Reading a series of nanobody mutations against ImmR

The target is the HTH-type transcriptional regulator ImmR, from Bacillota.

Target sequence: MKFQRIQDLRIDNDLTIKEISAMLGLHRDVYSRYEKGLRDFPIDILIKLADIYHCSIDYLVGRVDTK

Starting nanobody, numbered sequentially rather than by an antibody scheme: EVQLVESGGGVVQPGGSLRLSCAASGFTVSTAAMYWYRQAAGIERELIASIARNGLEIYVDSVKGRFTISRDNSENTMYLQMNSLRAEDTGLYYCTARVRRYGGGIDYDEDYWGQGTLVTVSS

Computed backbone of the complex, before any changes:
Amino acid sequence: MKFQRIQDLRIDNDLTIKEISAMLGLHRDVYSRYEKGLRDFPIDILIKLADIYHCSIDYLVGRVDTK
Amino acid sequence: EVQLVESGGGVVQPGGSLRLSCAASGFTVSTAAMYWYRQAAGIERELIASIARNGLEIYVDSVKGRFTISRDNSENTMYLQMNSLRAEDTGLYYCTARVRRYGGGIDYDEDYWGQGTLVTVSS
Repeated sequence: MKFQRIQDLRIDNDLTIKEISAMLGLHRDVYSRYEKGLRDFPIDILIKLADIYHCSIDYLVGRVDTK
Repeated sequence: EVQLVESGGGVVQPGGSLRLSCAASGFTVSTAAMYWYRQAAGIERELIASIARNGLEIYVDSVKGRFTISRDNSENTMYLQMNSLRAEDTGLYYCTARVRRYGGGIDYDEDYWGQGTLVTVSS
């Protein structure tokens, strides 16, 4: 399942896939598959992304429009 | 011509503070994404902090709460305020900028690197 907001947040923060994947401790190919929706994000990675972007998980996955 | 010049590195005791500067020329710091990287001996350079074009700041866990990135448009300079320094913060610190360029009828980003400033944290 693809979550467009996660990709939009990365681009808005001026980060490449290599950069965000390194911050998460992931190989960039692994992160790329998650971001493209070819494989679902693990919950622990969503928590890390929420912390990095200072937002809720609901915001990351598009359940709410308010951070 | 784009240039980035780091300064402010030095020797400091654990728990101390340093403020690194990255003086920019050839672009305006407010129009670029800017980043700090750190390289310890024998290790690849690692991204430690970034400030996006829109001002959003990101930090890796190892520096979060201790380091603060900022830009000063009047001096065309980016800073890294480093507090509560630890021995593992020792390394060569680079600033980088991702600058929007125009060529061939398209916009594109180009990355520029400074030469680095050495930070040594030792007792």

Nothing here is measured in an assay: the structures and all effects on binding are a model's predictions.

Q: What does R to Y at position 98, in the binder's CDR3, do to the starting design?

A: Predicted affinity is much lower. R98 forms a salt bridge with target E19 and a hydrogen bond to the backbone of target D14, whereas the tyrosine variant cannot be placed on the target with confidence. Losing the positive charge is a likely cause. R98 stays.

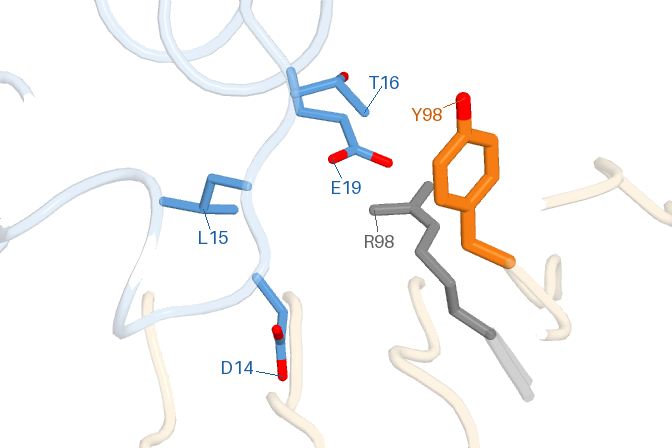
R to Y at position 98, with the old side chain in gray, the new one in orange, and target D14, L15, T16 and E19 in blue. Each close-up shows one of several predicted models, with close polar atoms joined by dashes; the text follows the consensus of the predictions, so the two can differ.

Q: How about a smaller side chain, with R to V at position 98?

A: This is predicted to be strongly deleterious, and no reliable complex emerges. Valine is short and nonpolar, so it presumably cannot replace arginine's bonds to target D14 and E19. The start remains the best design so far.

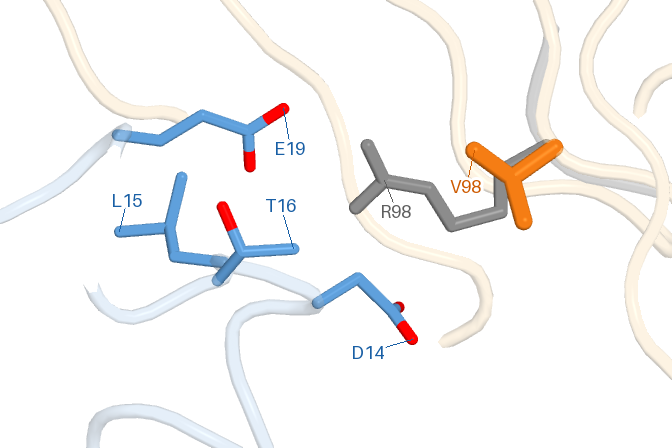
R to V at position 98, beside target D14, L15, T16 and E19.

Q: What follows from R to K at position 98?

A: Predicted affinity is higher, and K98 is carried forward. Lysine keeps the salt bridge with target E19, though it lacks the bond to the D14 backbone in this model. Elsewhere, binder Y35 now rests against target E19 and binder N54 hydrogen-bonds to target N13, while binder I58 leaves target N13 and Y53. A more compact positive group may fit this site better.

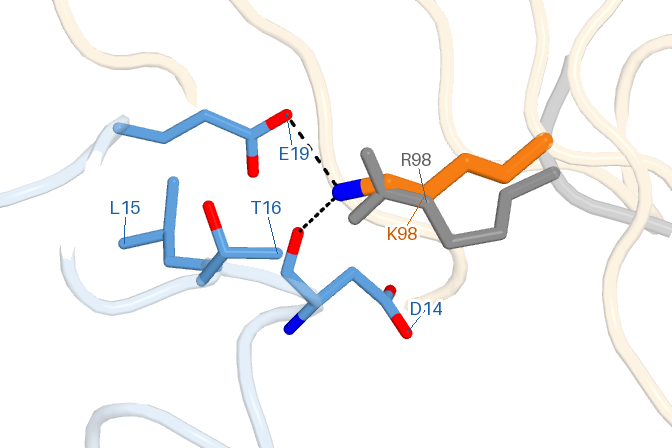
R to K at position 98, beside target D14, L15, T16 and E19.

Q: In the binder's CDR1, how does Y to N at position 35 fare?

A: The mutation is predicted to be beneficial, and N35 joins K98 in the best design so far. Tyrosine hydrogen-bonds to the backbone of target D14 and lies against E19. Asparagine instead hydrogen-bonds directly to E19, suggesting that a small amide suits this acidic neighbour better than a bulky ring does.

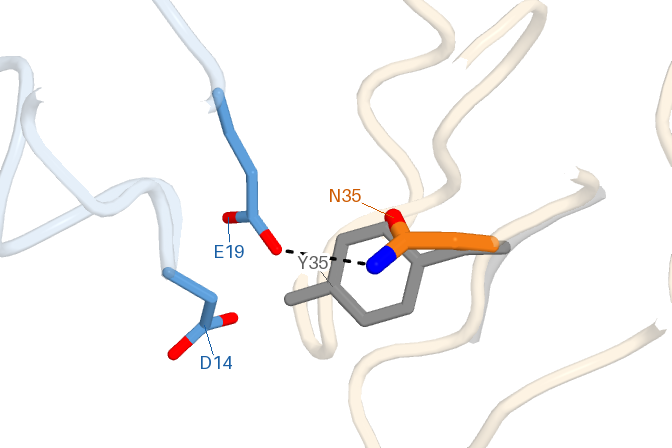
Y to N at position 35, with target D14 and E19.

Q: What if the binder takes K to E at position 98?

A: Predicted affinity is far lower. In the best design so far, K98 reaches the backbone of target D14 as well as pairing with E19. With glutamate, the model finds no dependable binding arrangement, plausibly because E19 now faces a like charge. K98 is retained.

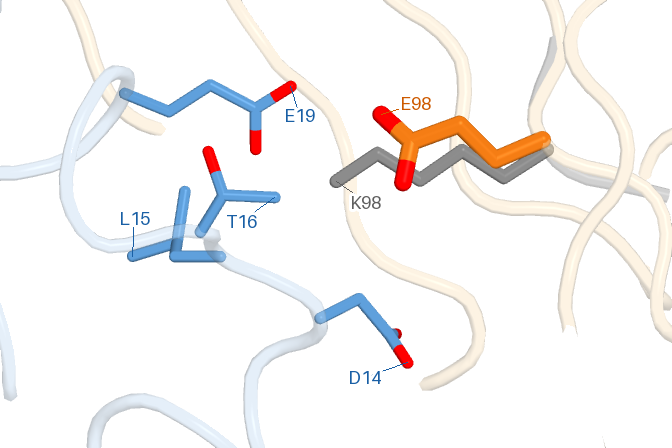
K to E at position 98, beside target D14, L15, T16 and E19.

Q: Turning to the binder's CDR2, what is the effect of L to T at position 56?

A: It is predicted to be strongly deleterious, so L56 stays. Leucine sits against target N13, and threonine keeps that contact while adding a hydrogen bond to it. Binder N54 shifts its bond from target N13 to the D12 backbone, the backbone of binder E57 bonds to target H54, and binder I58 meets target N13. Binder L47, however, loses target A22. The contacts do not readily explain so large a drop, and they show that extra hydrogen bonds need not bring a better prediction.

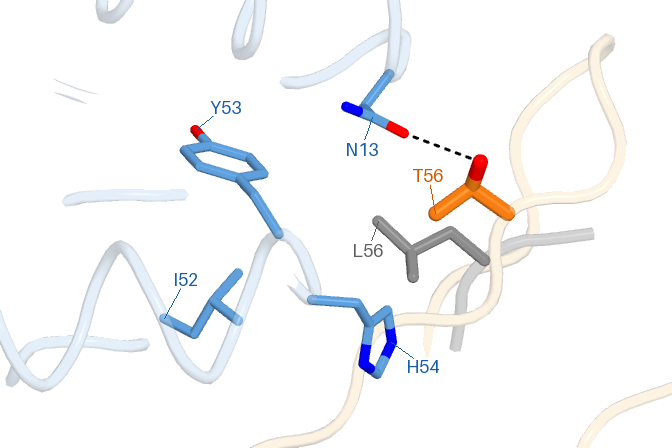
L to T at position 56, with target N13, I52, Y53 and H54.

Q: In the same loop, what does N to K at position 54 do?

A: Predicted affinity is higher, and K54 is kept alongside N35 and K98. Asparagine's hydrogen bond to target N13 gives way to a lysine that lies along target D12 and forms a salt bridge with it. The gain probably comes from giving this acidic side chain a positive partner.

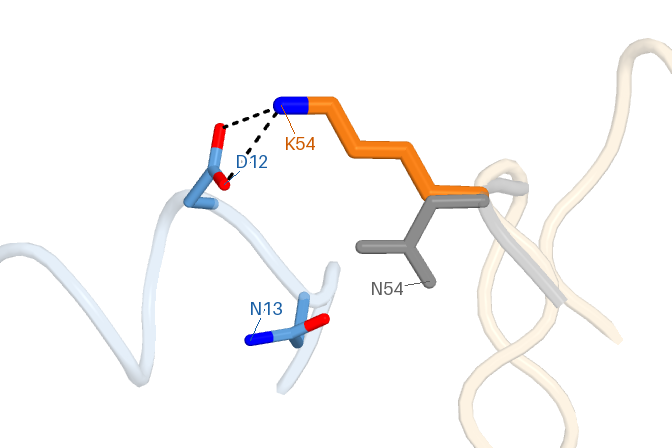
N to K at position 54, with target D12 and N13.

Q: And K to Y at position 54?

A: This round gives much lower predicted affinity. Tyrosine only grazes target D12, so lysine's salt bridge and close packing are lost. That supports the inference that charge pairing matters here, and K54 remains.

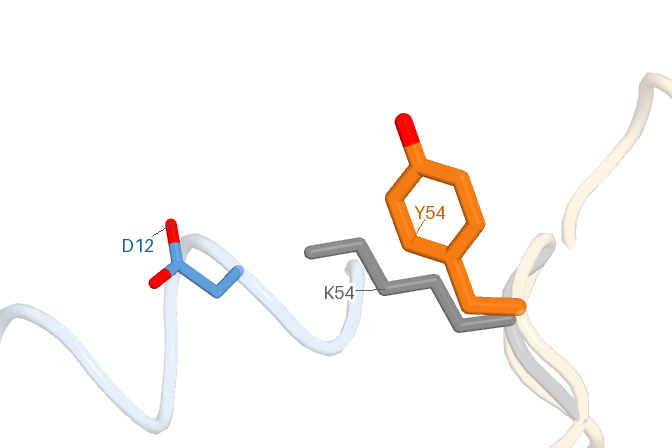
K to Y at position 54, with target D12.

Q: Next door in CDR2, how does R to T at position 53 compare?

A: It is predicted to be deleterious and is not kept. R53 holds target D14 through a backbone hydrogen bond, side-chain packing and a salt bridge. Threonine preserves the backbone bond and adds a hydrogen bond from its side chain, but a neutral hydroxyl seems a weaker partner for aspartate than a long, charged arginine.

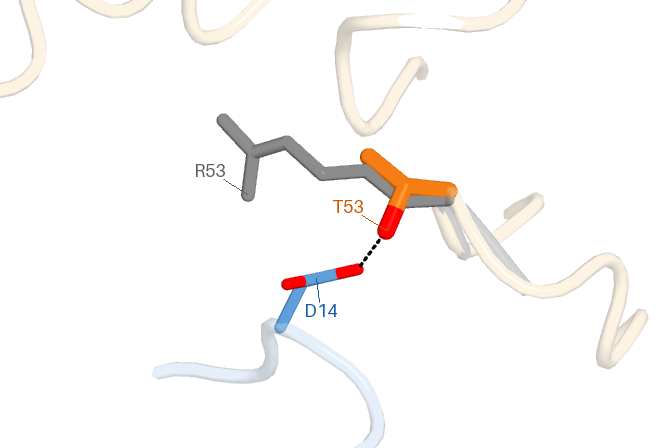
R to T at position 53, with target D14.

Q: Back in CDR3, what comes of K to H at position 98?

A: Predicted affinity is far lower, so K98 stays. Lysine's bonds to target E19 and the D14 backbone give way to a complex too uncertain to interpret. Histidine is shorter and mostly uncharged at neutral pH. Taken with the other variants here, this suggests a need for both reach and positive charge.

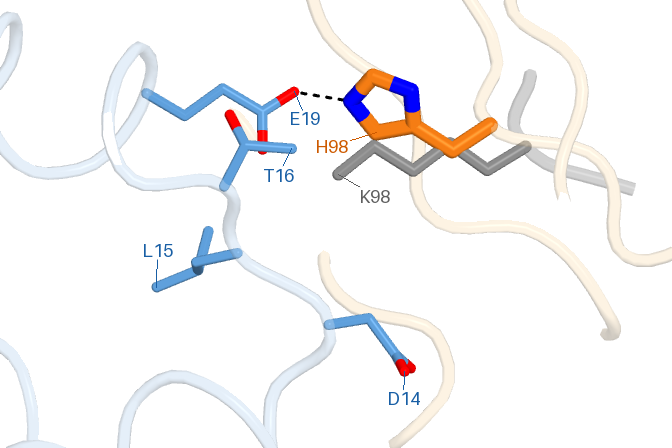
K to H at position 98, beside target D14, L15, T16 and E19.

Q: What happens with L to Y at position 56 of the binder?

A: The mutation is predicted to be highly deleterious and is set aside. In the best design so far, L56 nestles against target N13 and Y53, while tyrosine contacts D12 and N13 instead. Binder K54 stops packing against target D12, binder I58 trades target L15 for N13 and Y53, and binder A52 meets target D14. The larger ring may be unsettling its neighbours.

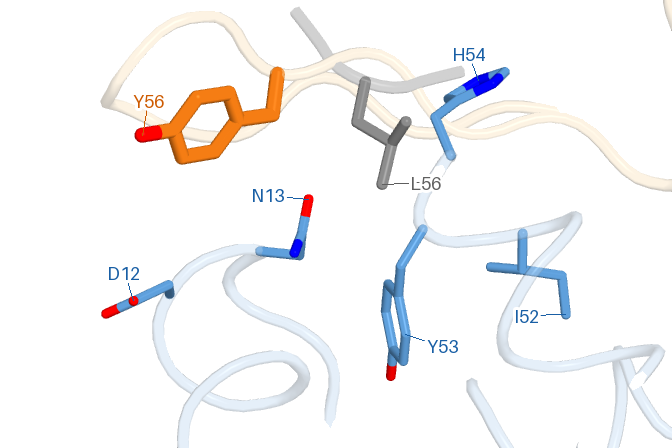
L to Y at position 56, with target D12, N13, I52, Y53 and H54.

Q: Further along CDR2, what about Y to M at position 59?

A: It is predicted to be roughly neutral. Either side chain merely brushes target M23, so there appears to be little to gain or lose in the exchange. The design keeps Y59.

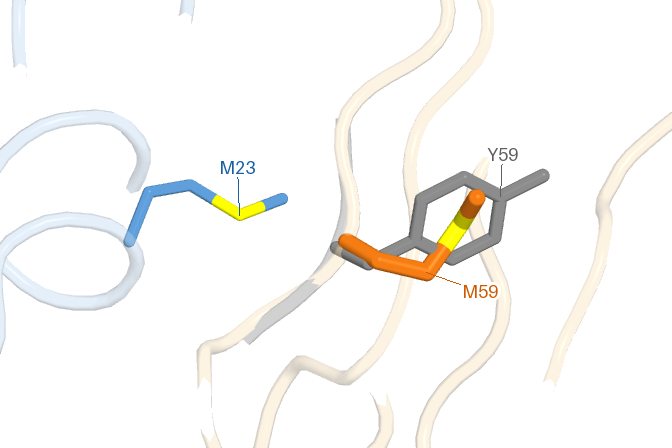
Y to M at position 59, with target M23.

Q: How does the binder respond to R to Y at position 101, in CDR3?

A: Predicted affinity is about unchanged, and R101 stays. Neither residue makes lasting contact with the target. The same substitution is predicted to be very costly at position 98, which suggests that a positive charge counts where it has a partner.

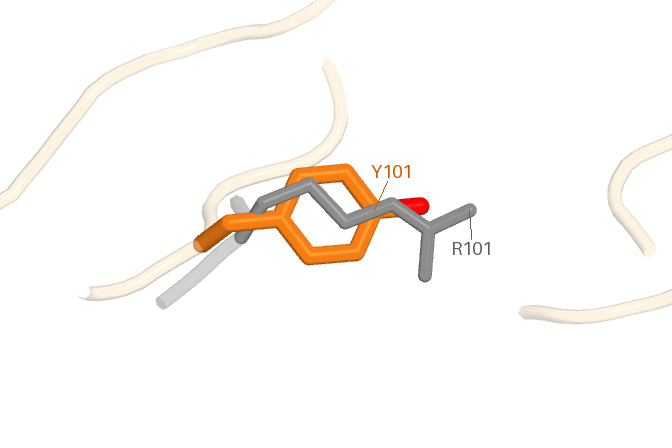
R to Y at position 101, with no target residue near enough to be drawn.

Q: In CDR1, what is the result of A to K at position 33?

A: Predicted affinity is lower, so A33 is retained. Alanine simply rests against target D14. Lysine does so too, and also bonds to the D14 backbone and forms a salt bridge with target E19. But binder K98 loses those very interactions, and binder N35 loses its hydrogen bond to E19. The new lysine appears to compete for partners that are already well served.

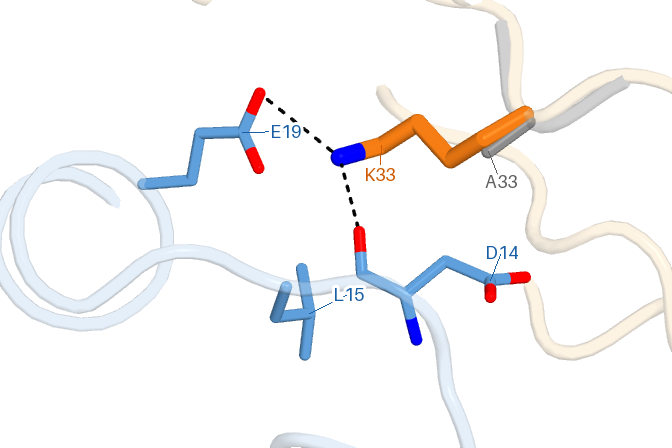
A to K at position 33, with target D14, L15 and E19.

Q: With binder K54 now present, how does L to T at position 56 fare?

A: Once more, predicted affinity is much lower, and L56 stays. Threonine touches and hydrogen-bonds to target N13 but gives up leucine's contact with target Y53. The binder's E57 backbone gains target H54 and its I58 gains target N13 and Y53, yet K54 loses its packing and salt bridge with target D12. Since threonine also fares poorly without K54, that lost bridge is unlikely to be the whole reason.

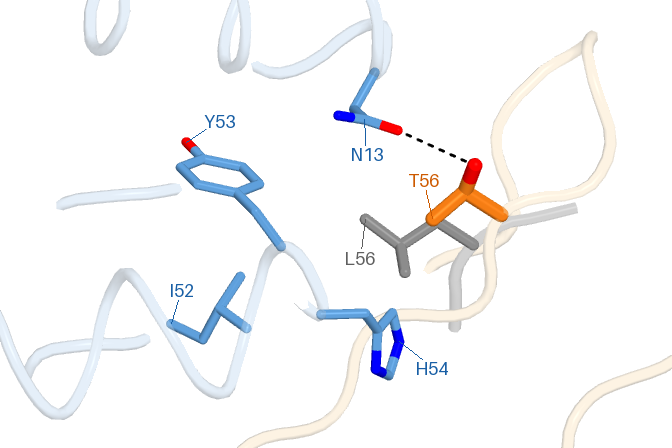
L to T at position 56, with target N13, I52, Y53 and H54.

Q: What does A to Y at position 33 do to the binder?

A: It is predicted to be strongly deleterious. Alanine fits against target D14, but with tyrosine the model settles on no trustworthy placement. Both larger residues tried here do worse, so space may be limited. A33 remains.

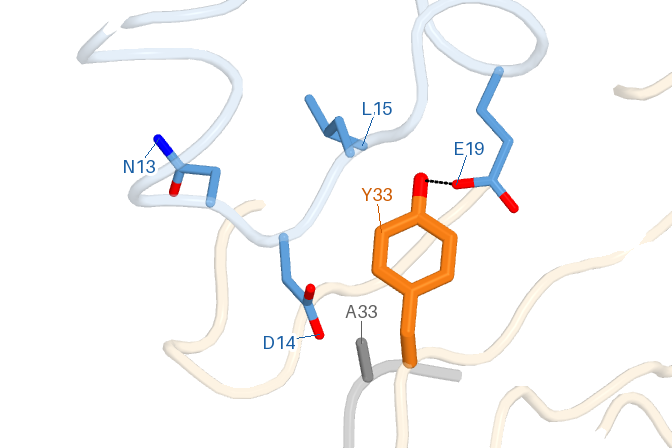
A to Y at position 33, with target N13, D14, L15 and E19.

Q: And what of L to R at position 56, in CDR2?

A: Predicted affinity is far lower, and the mutation is dropped. Arginine keeps contact with target N13, loses target Y53 and brings its charge close to the similarly positive target K67. As with tyrosine, binder K54 loses its packing against target D12, binder I58 moves from target L15 to N13 and Y53, and binder A52 meets target D14. Repulsion may contribute, but all the replacements together point to leucine's size and nonpolar shape as what suits this spot.

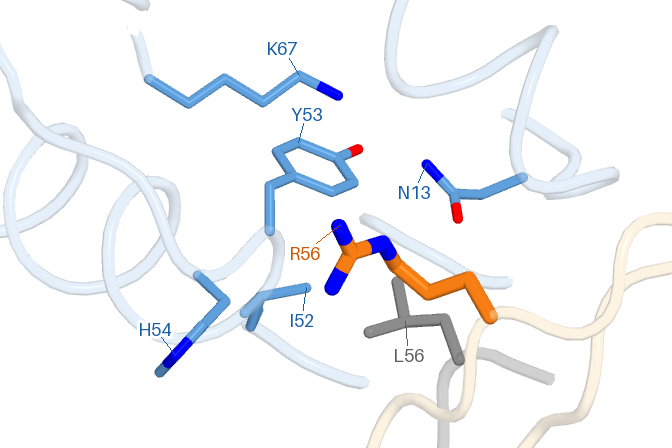
L to R at position 56, with target N13, I52, Y53, H54 and K67.

The best design overall combines Y to N at position 35, N to K at position 54 and R to K at position 98. Its predicted affinity is much higher than that of the start, and its interface is modelled with confidence.

Final sequence: EVQLVESGGGVVQPGGSLRLSCAASGFTVSTAAMNWYRQAAGIERELIASIARKGLEIYVDSVKGRFTISRDNSENTMYLQMNSLRAEDTGLYYCTAKVRRYGGGIDYDEDYWGQGTLVTVSS

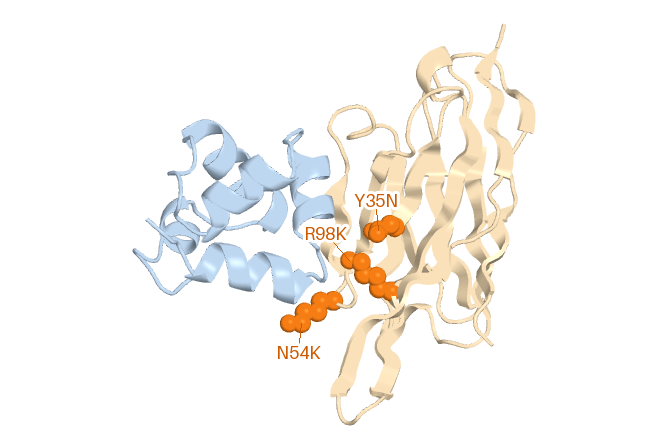
The whole final complex, with the target in pale blue, the binder in pale orange and the side chains that differ from the start as orange spheres.

The predictions favor a binder that gives the target's acidic D12, D14 and E19 well-placed positive partners: K54, R53 and K98, respectively. At position 98, lysine is preferred to arginine, and both are far ahead of the uncharged or acidic alternatives tried. Around these charges, the model favors modest side chains on the binder, with N35 hydrogen-bonding to target E19 and A33 fitting against target D14.

Nonpolar binder residues complete the modelled interface. L56, against target N13 and Y53, is strongly preferred to threonine, tyrosine or arginine. Binder A52 also touches target N13, while L47, I58 and V60 cover a patch that includes target L15, A22, M23 and I52, though these binder positions are not varied here. The mutations tried at positions 59 and 101 make little predicted difference. The predictions argue against removing a paired charge, placing an aromatic ring at position 33, 54, 56 or 98, or adding a polar contact that takes a neighbour's partner away.